# Designing a nanobody against a BrnT family toxin

The target is a bacterial toxin of the BrnT family, the toxic half of a toxin–antitoxin pair.

Target sequence: MYDWDDAKREWTLETRGLDFADMDRFDWESALVANDGRADYGEVRFVAIGLLDGETCVVCYTHRGAGIRIISLRKASRKERNLYHGT

Starting nanobody: QVQLVESGGGSVQAGGSLRLSCAASGRTDTLAIMAWFRQAPGKERENVAVIKSPGDITYYAESVKGRFTISRDNAKNTVYLQMNSLKPEDTAVYYCAAGQVYYGKSLRTSDYDYWGQGTQVTVSS

Predicted structure:
Amino acid sequence: MYDWDDAKREWTLETRGLDFADMDRFDWESALVANDGRADYGEVRFVAIGLLDGETCVVCYTHRGAGIRIISLRKASRKERNLYHGT
Amino acid sequence: QVQLVESGGGSVQAGGSLRLSCAASGRTDTLAIMAWFRQAPGKERENVAVIKSPGDITYYAESVKGRFTISRDNAKNTVYLQMNSLKPEDTAVYYCAAGQVYYGKSLRTSDYDYWGQGTQVTVSS
Repeated sequence: MYDWDDAKREWTLETRGLDFADMDRFDWESALVANDGRADYGEVRFVAIGLLDGETCVVCYTHRGAGIRIISLRKASRKERNLYHGT
Repeated sequence: QVQLVESGGGSVQAGGSLRLSCAASGRTDTLAIMAWFRQAPGKERENVAVIKSPGDITYYAESVKGRFTISRDNAKNTVYLQMNSLKPEDTAVYYCAAGQVYYGKSLRTSDYDYWGQGTQVTVSS
């Protein structure tokens, strides 16, 4: 289901306290999802704002077959939290 | 940018089954959500089923739960609606819809960017 670059996962865990492996608990059902509209190396990137263990987070990803590849994971900014919770 | 073509509609007796297909073409890599809607004569278009990316998360209208199944074949860019145990009240034009953005269940027609031409389903007693 989920794939990622191992070095990026480790960096994200060390610097942000967030683990790509926890994405199986991400609340996709209530998430706000959009694509970037731009192709990056021929791939469309998507951004989702949603809840991971009660924290509003932003995940950037691409599709890989039936699954996704996680590019980045971070906590939402104040503006992103307001967009998610206020809309 | 995205074209949707429905097929599989027709006439069937109550209790029968039909499978609708929605083939997507164009910039389908920009799509995050697809859905089926239906419109009976004199009624507003209503959501029937939704399928979201990633994870193929589905939602069904209460009137069709347990009878209809939405599914997707990503290799063919095609979404299906398997309709079992059909009733006369299922008679409608069925529309495929697709969107690049979603929030929540996405049950309104205004939540979708692209629409097919519709396919007639008629269920007789």

Numbering runs sequentially along each chain, not by an antibody scheme. The target site includes the helical residues W28 and E29, a strand from L32 to N35, and nearby V44, F46, Y61 and I68. The binder's CDR1 starts beside V44 and N35, its CDR2 against W28, and its CDR3 along the strand.

All structures and outcomes here are model predictions, and experiments might show otherwise. Each round changes the incumbent, the best design so far, and is compared with it.

## Round 1: D29L + Y103F

This pair ranks far worse, and the model cannot place the binder reliably. In the incumbent, D29 rests against target V44, while Y103 contacts target L32, Y84 and T87 and hydrogen bonds to the Y84 backbone. The changes remove a charge and a hydroxyl, and either loss could matter.

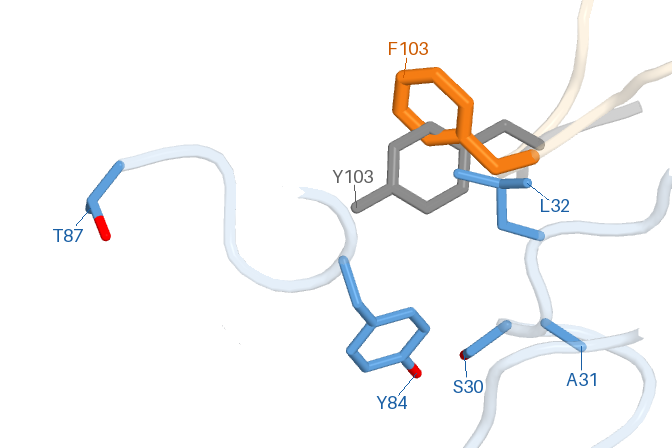
Y103F near target L32, Y84 and T87, with the old side chain gray, the new one orange and target residues blue. Throughout, dashed lines are the polar contacts of just the one model drawn; the description keeps to bonds found in a majority of the models.

## Round 2: P54Y + Y103N

The design ranks far worse, with no dependable placement. Binder P54 had nestled among target W28, Y61 and I68, where a tyrosine may be too large. Asparagine also removes the ring at binder position 103, so the cause is uncertain.

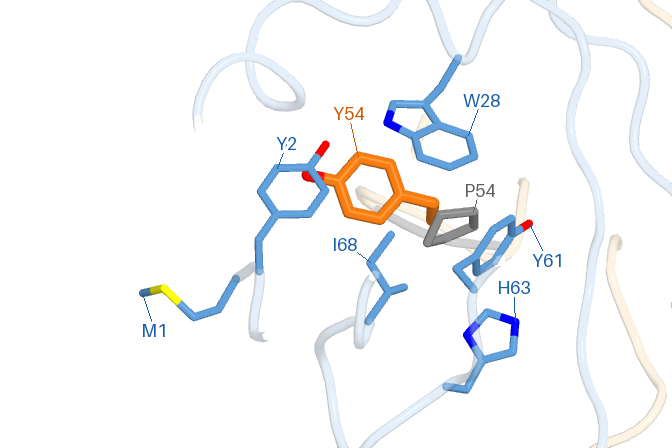
P54Y among target W28, Y61 and I68.

## Round 3: A32P + Y103S

The ranking is about the same, so the incumbent stays. Proline rests against target V33 and F46, which alanine only grazed. Serine gives up target L32 and Y84 but hydrogen bonds to T87, and binder T30 loses its backbone hydrogen bond to target N35. Gains and losses may cancel.

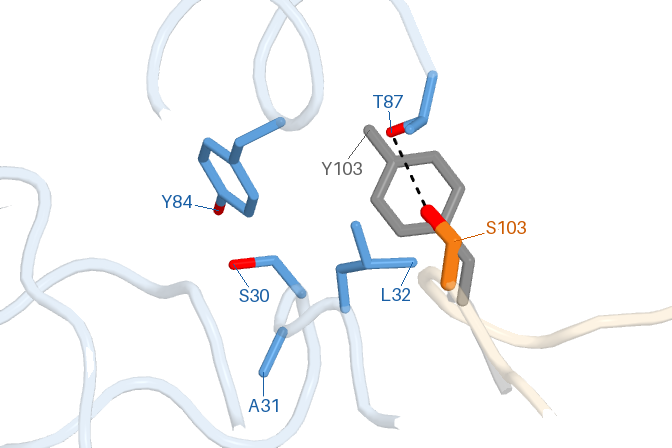
Y103S beside target L32, Y84 and T87.

## Round 4: S53D + P54V + Q100D

By the model, this variant is less likely to bind, and its position is uncertain. Binder S53 had brushed target Y61 and H63, and Q100 the strand. Two new negative charges arrive just as P54's rigid ring disappears, so no single change can be blamed.

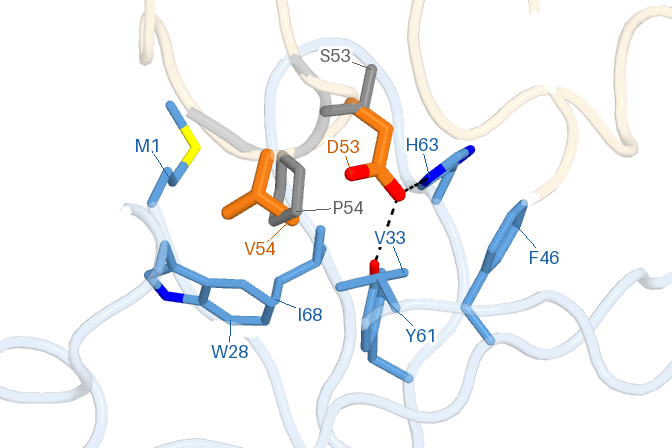
P54V and S53D near target W28, Y61 and H63.

## Round 5: G55I + Q100L + V101S

This combination ranks better and becomes the incumbent. Glycine had hardly reached target M1, whereas isoleucine lies against both M1 and W28. Binder L100 meets the strand only lightly, and S101 keeps valine's contact with target A34. The added hydrophobic contact plausibly helps, even though binder K52 loses its hydrogen bond to the target E29 backbone.

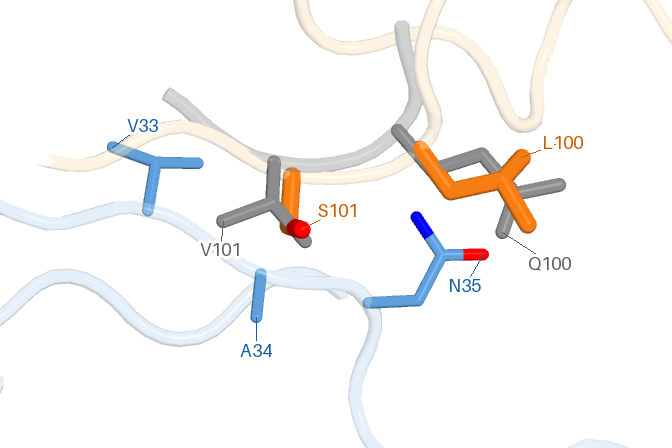
Q100L and V101S along target V33, A34 and N35.

## Round 6: A32V + G99A

The model rates this design more likely to bind, and both changes are kept. Valine turns a glancing contact with target V33 and F46 into a close one, as suits two nonpolar neighbours. Binder K52 also regains its hydrogen bond. Position 99 has no lasting target contact before or after, so any contribution there is presumably indirect.

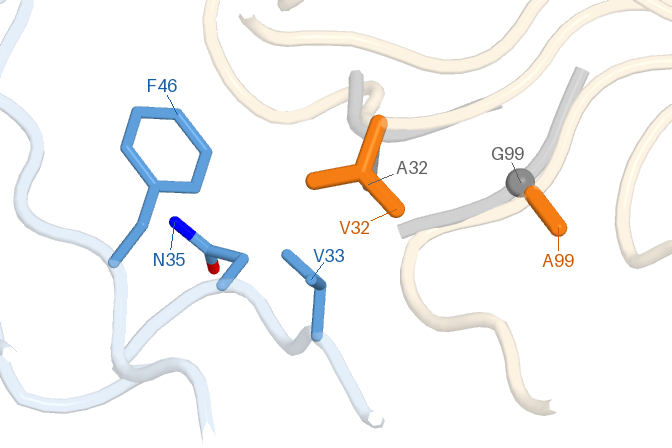
A32V and G99A, with target V33, N35 and F46.

## Round 7: D29N + I57V

These changes rank worse and are dropped. Asparagine still meets target V44, but without aspartate's charge. Binder I57 had spanned target W28 and E29, and the shorter valine reaches only E29. Either loss may outweigh the backbone hydrogen bonds that binder T30 and L100 gain to target N35.

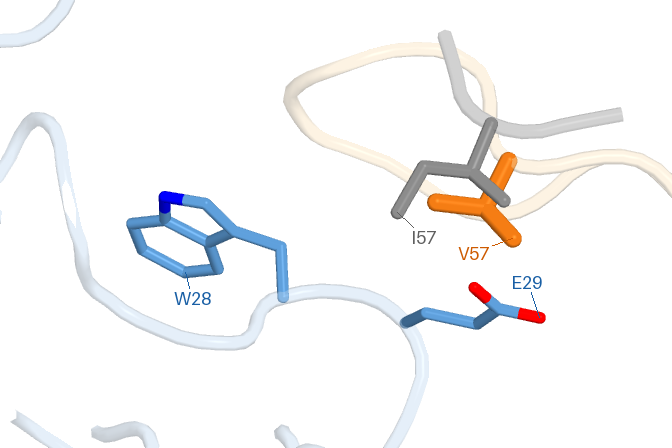
I57V beside target W28 and E29.

## Round 8: I33V + Y103S

A better ranking makes this the new incumbent. By now binder Y103 contacts only target L32, and serine preserves that contact, so the ring appears dispensable. Binder position 33 has no persistent target contact in either form. The contacts do not explain the gain.

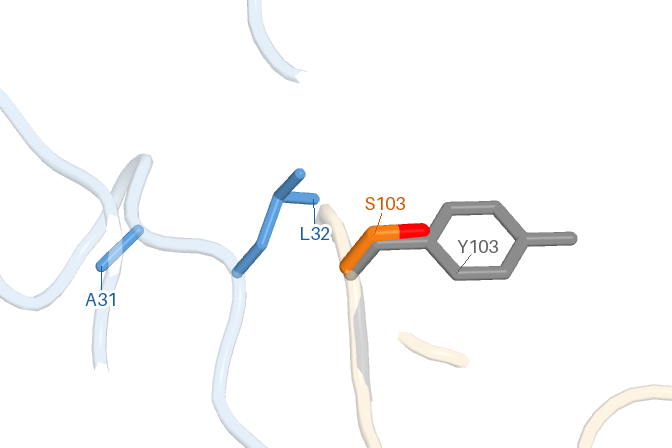
Y103S next to target A31 and L32.

## Round 9: D29E + P54F

The pair ranks far worse, and no trustworthy complex emerges. Glutamate keeps the charge beside target V44 but lengthens the side chain. Phenylalanine is the more drastic change, and may overfill the space among target W28, Y61 and I68.

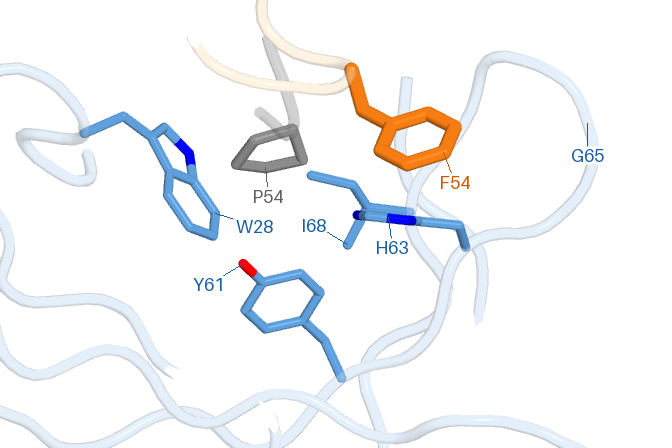
P54F with target W28, Y61, H63 and I68.

## Round 10: S53W + I57T

Binding is less likely by the model, so the incumbent stands. For all its bulk, tryptophan only trades a light touch on target Y61 for one on H63. Threonine keeps target E29 but loses W28, as valine did in round 7. The repetition suggests that isoleucine's reach matters.

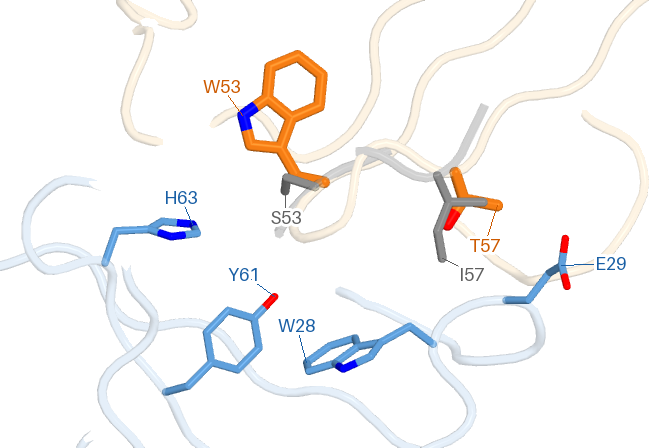
I57T and S53W near target W28, E29, Y61 and H63.

## Round 11: P54Y + S103Y

This variant ranks far worse and cannot be placed with confidence. Serine had touched target L32, but earlier incumbents accommodated tyrosine there. Suspicion therefore falls on replacing binder P54, and on the fit against target W28, Y61 and I68.

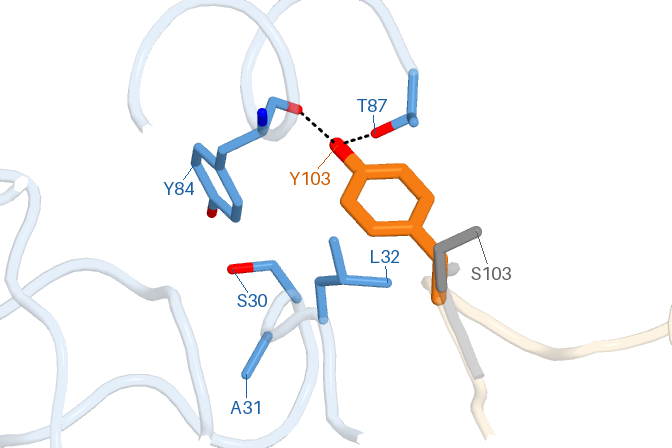
S103Y facing target L32, Y84 and T87.

## Round 12: R27V + D29F

The model makes binding far less likely. Phenylalanine still lies against target V44, while valine loses arginine's faint contact with it. Binder T30 gains a contact with target F46 and a backbone hydrogen bond to N35. The contacts do not account for so large a drop, though removing two charges might disturb CDR1.

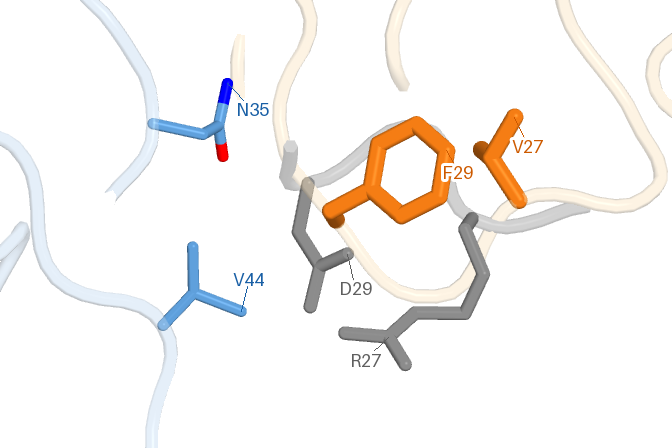
D29F and R27V near target N35 and V44.

## Round 13: D29I + S53A + I55T

The trio ranks worse and is discarded. Isoleucine maintains the contact with target V44, alanine loses a marginal one with Y61, and threonine remains against W28. A more polar side chain may suit that tryptophan less well, but the loss of binder D29 is an equally possible cause.

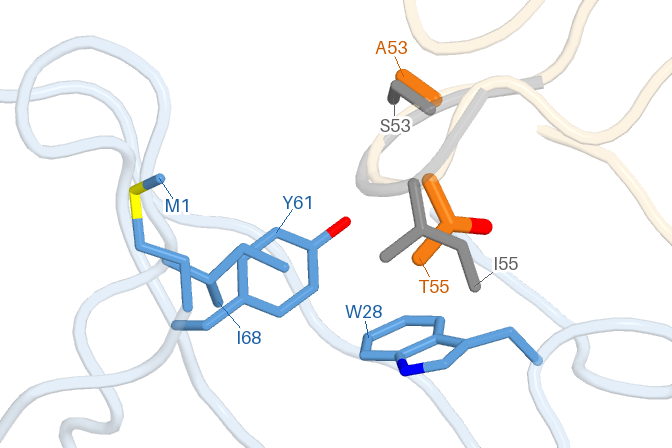
I55T and S53A with target M1, W28, Y61 and I68.

## Round 14: S53R + S101A

The ranking hardly moves, and neither change is kept. Arginine settles against target H63, where serine had only skimmed Y61. Alanine preserves the contact with target A34, suggesting that the hydroxyl of binder S101 is not essential.

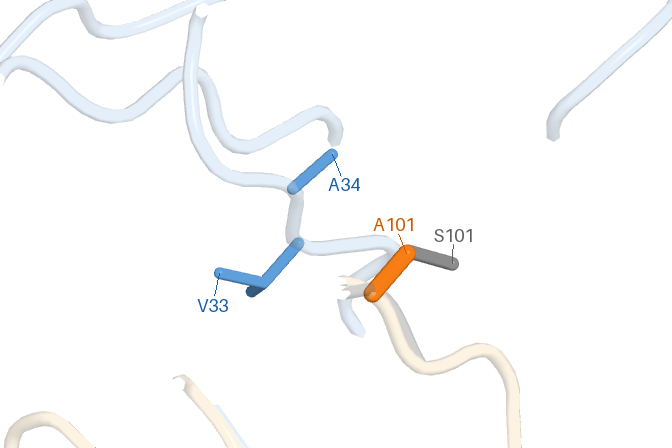
S101A beside target V33 and A34.

## Round 15: T30M + I55F

By the model, binding is about as likely as before, so the incumbent remains. Methionine adds target V44 to threonine's contact with N35. Phenylalanine extends from target W28 to Y2 and I68. Wider contact does not guarantee a better design.

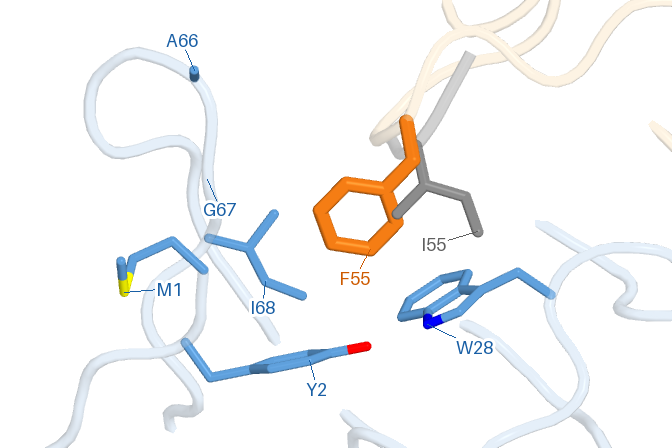
I55F among target Y2, W28 and I68.

## Round 16: I55M + S106P

This design ranks better and takes over as incumbent. Like phenylalanine, methionine reaches beyond target W28 to Y2 and I68, and its flexibility may allow an easier fit. Proline, like the serine it replaces, has no stable target contact, but may stiffen CDR3. New hydrogen bonds join binder Y59 to the target E29 backbone, and binder G104's backbone to that of target A31. Neither change can take sole credit.

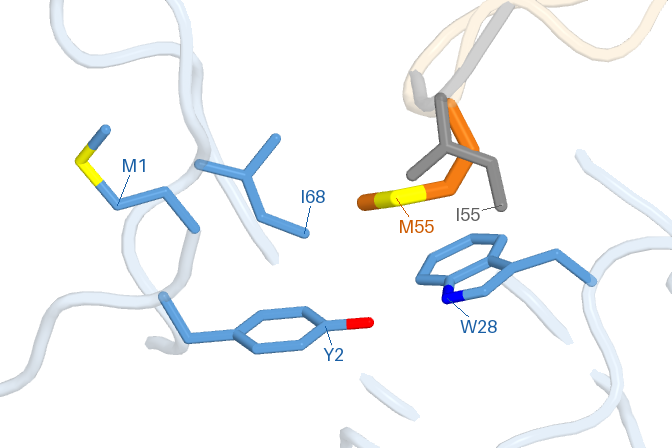
I55M against target Y2, W28 and I68.

## The final design

The round 16 design is the best overall and ranks far better than the start, with a confidently predicted interface. It carries A32V + I33V + G55M + G99A + Q100L + V101S + Y103S + S106P.

Final nanobody: QVQLVESGGGSVQAGGSLRLSCAASGRTDTLVVMAWFRQAPGKERENVAVIKSPMDITYYAESVKGRFTISRDNAKNTVYLQMNSLKPEDTAVYYCAAALSYSGKPLRTSDYDYWGQGTQVTVSS

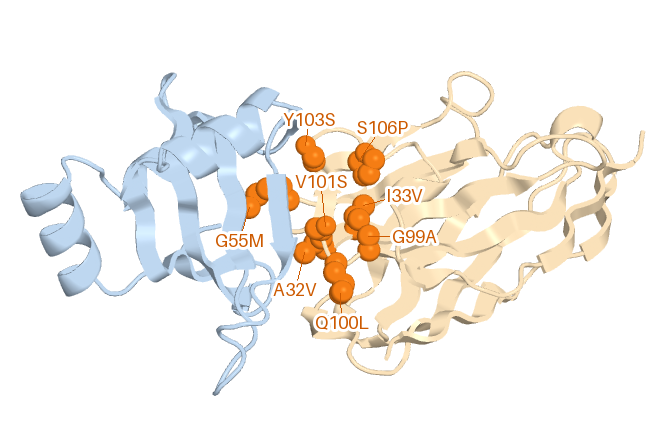
The final complex, with the target pale blue, the binder pale orange and side chains that differ from the start as orange spheres.

## What this target wants from a binder

The predictions favor nonpolar cover for the patch around target W28, supplied by a compact proline at binder position 54, methionine at 55 and isoleucine at 57. Binder K52 and Y59 border that patch with hydrogen bonds to the target E29 backbone.

Along the target strand, the favored design pairs the backbones of binder L100, Y102 and G104 with target N35, V33 and A31. Small side chains suffice at binder positions 101 and 103, and valine at 32 fits against target V33 and F46.

The predictions argue against replacing P54, especially with an aromatic residue, and against shortening I57. They also favor keeping binder D29 beside target V44, since every variant lacking it ranks worse. Because no change is tested alone, these preferences remain inferences from combinations.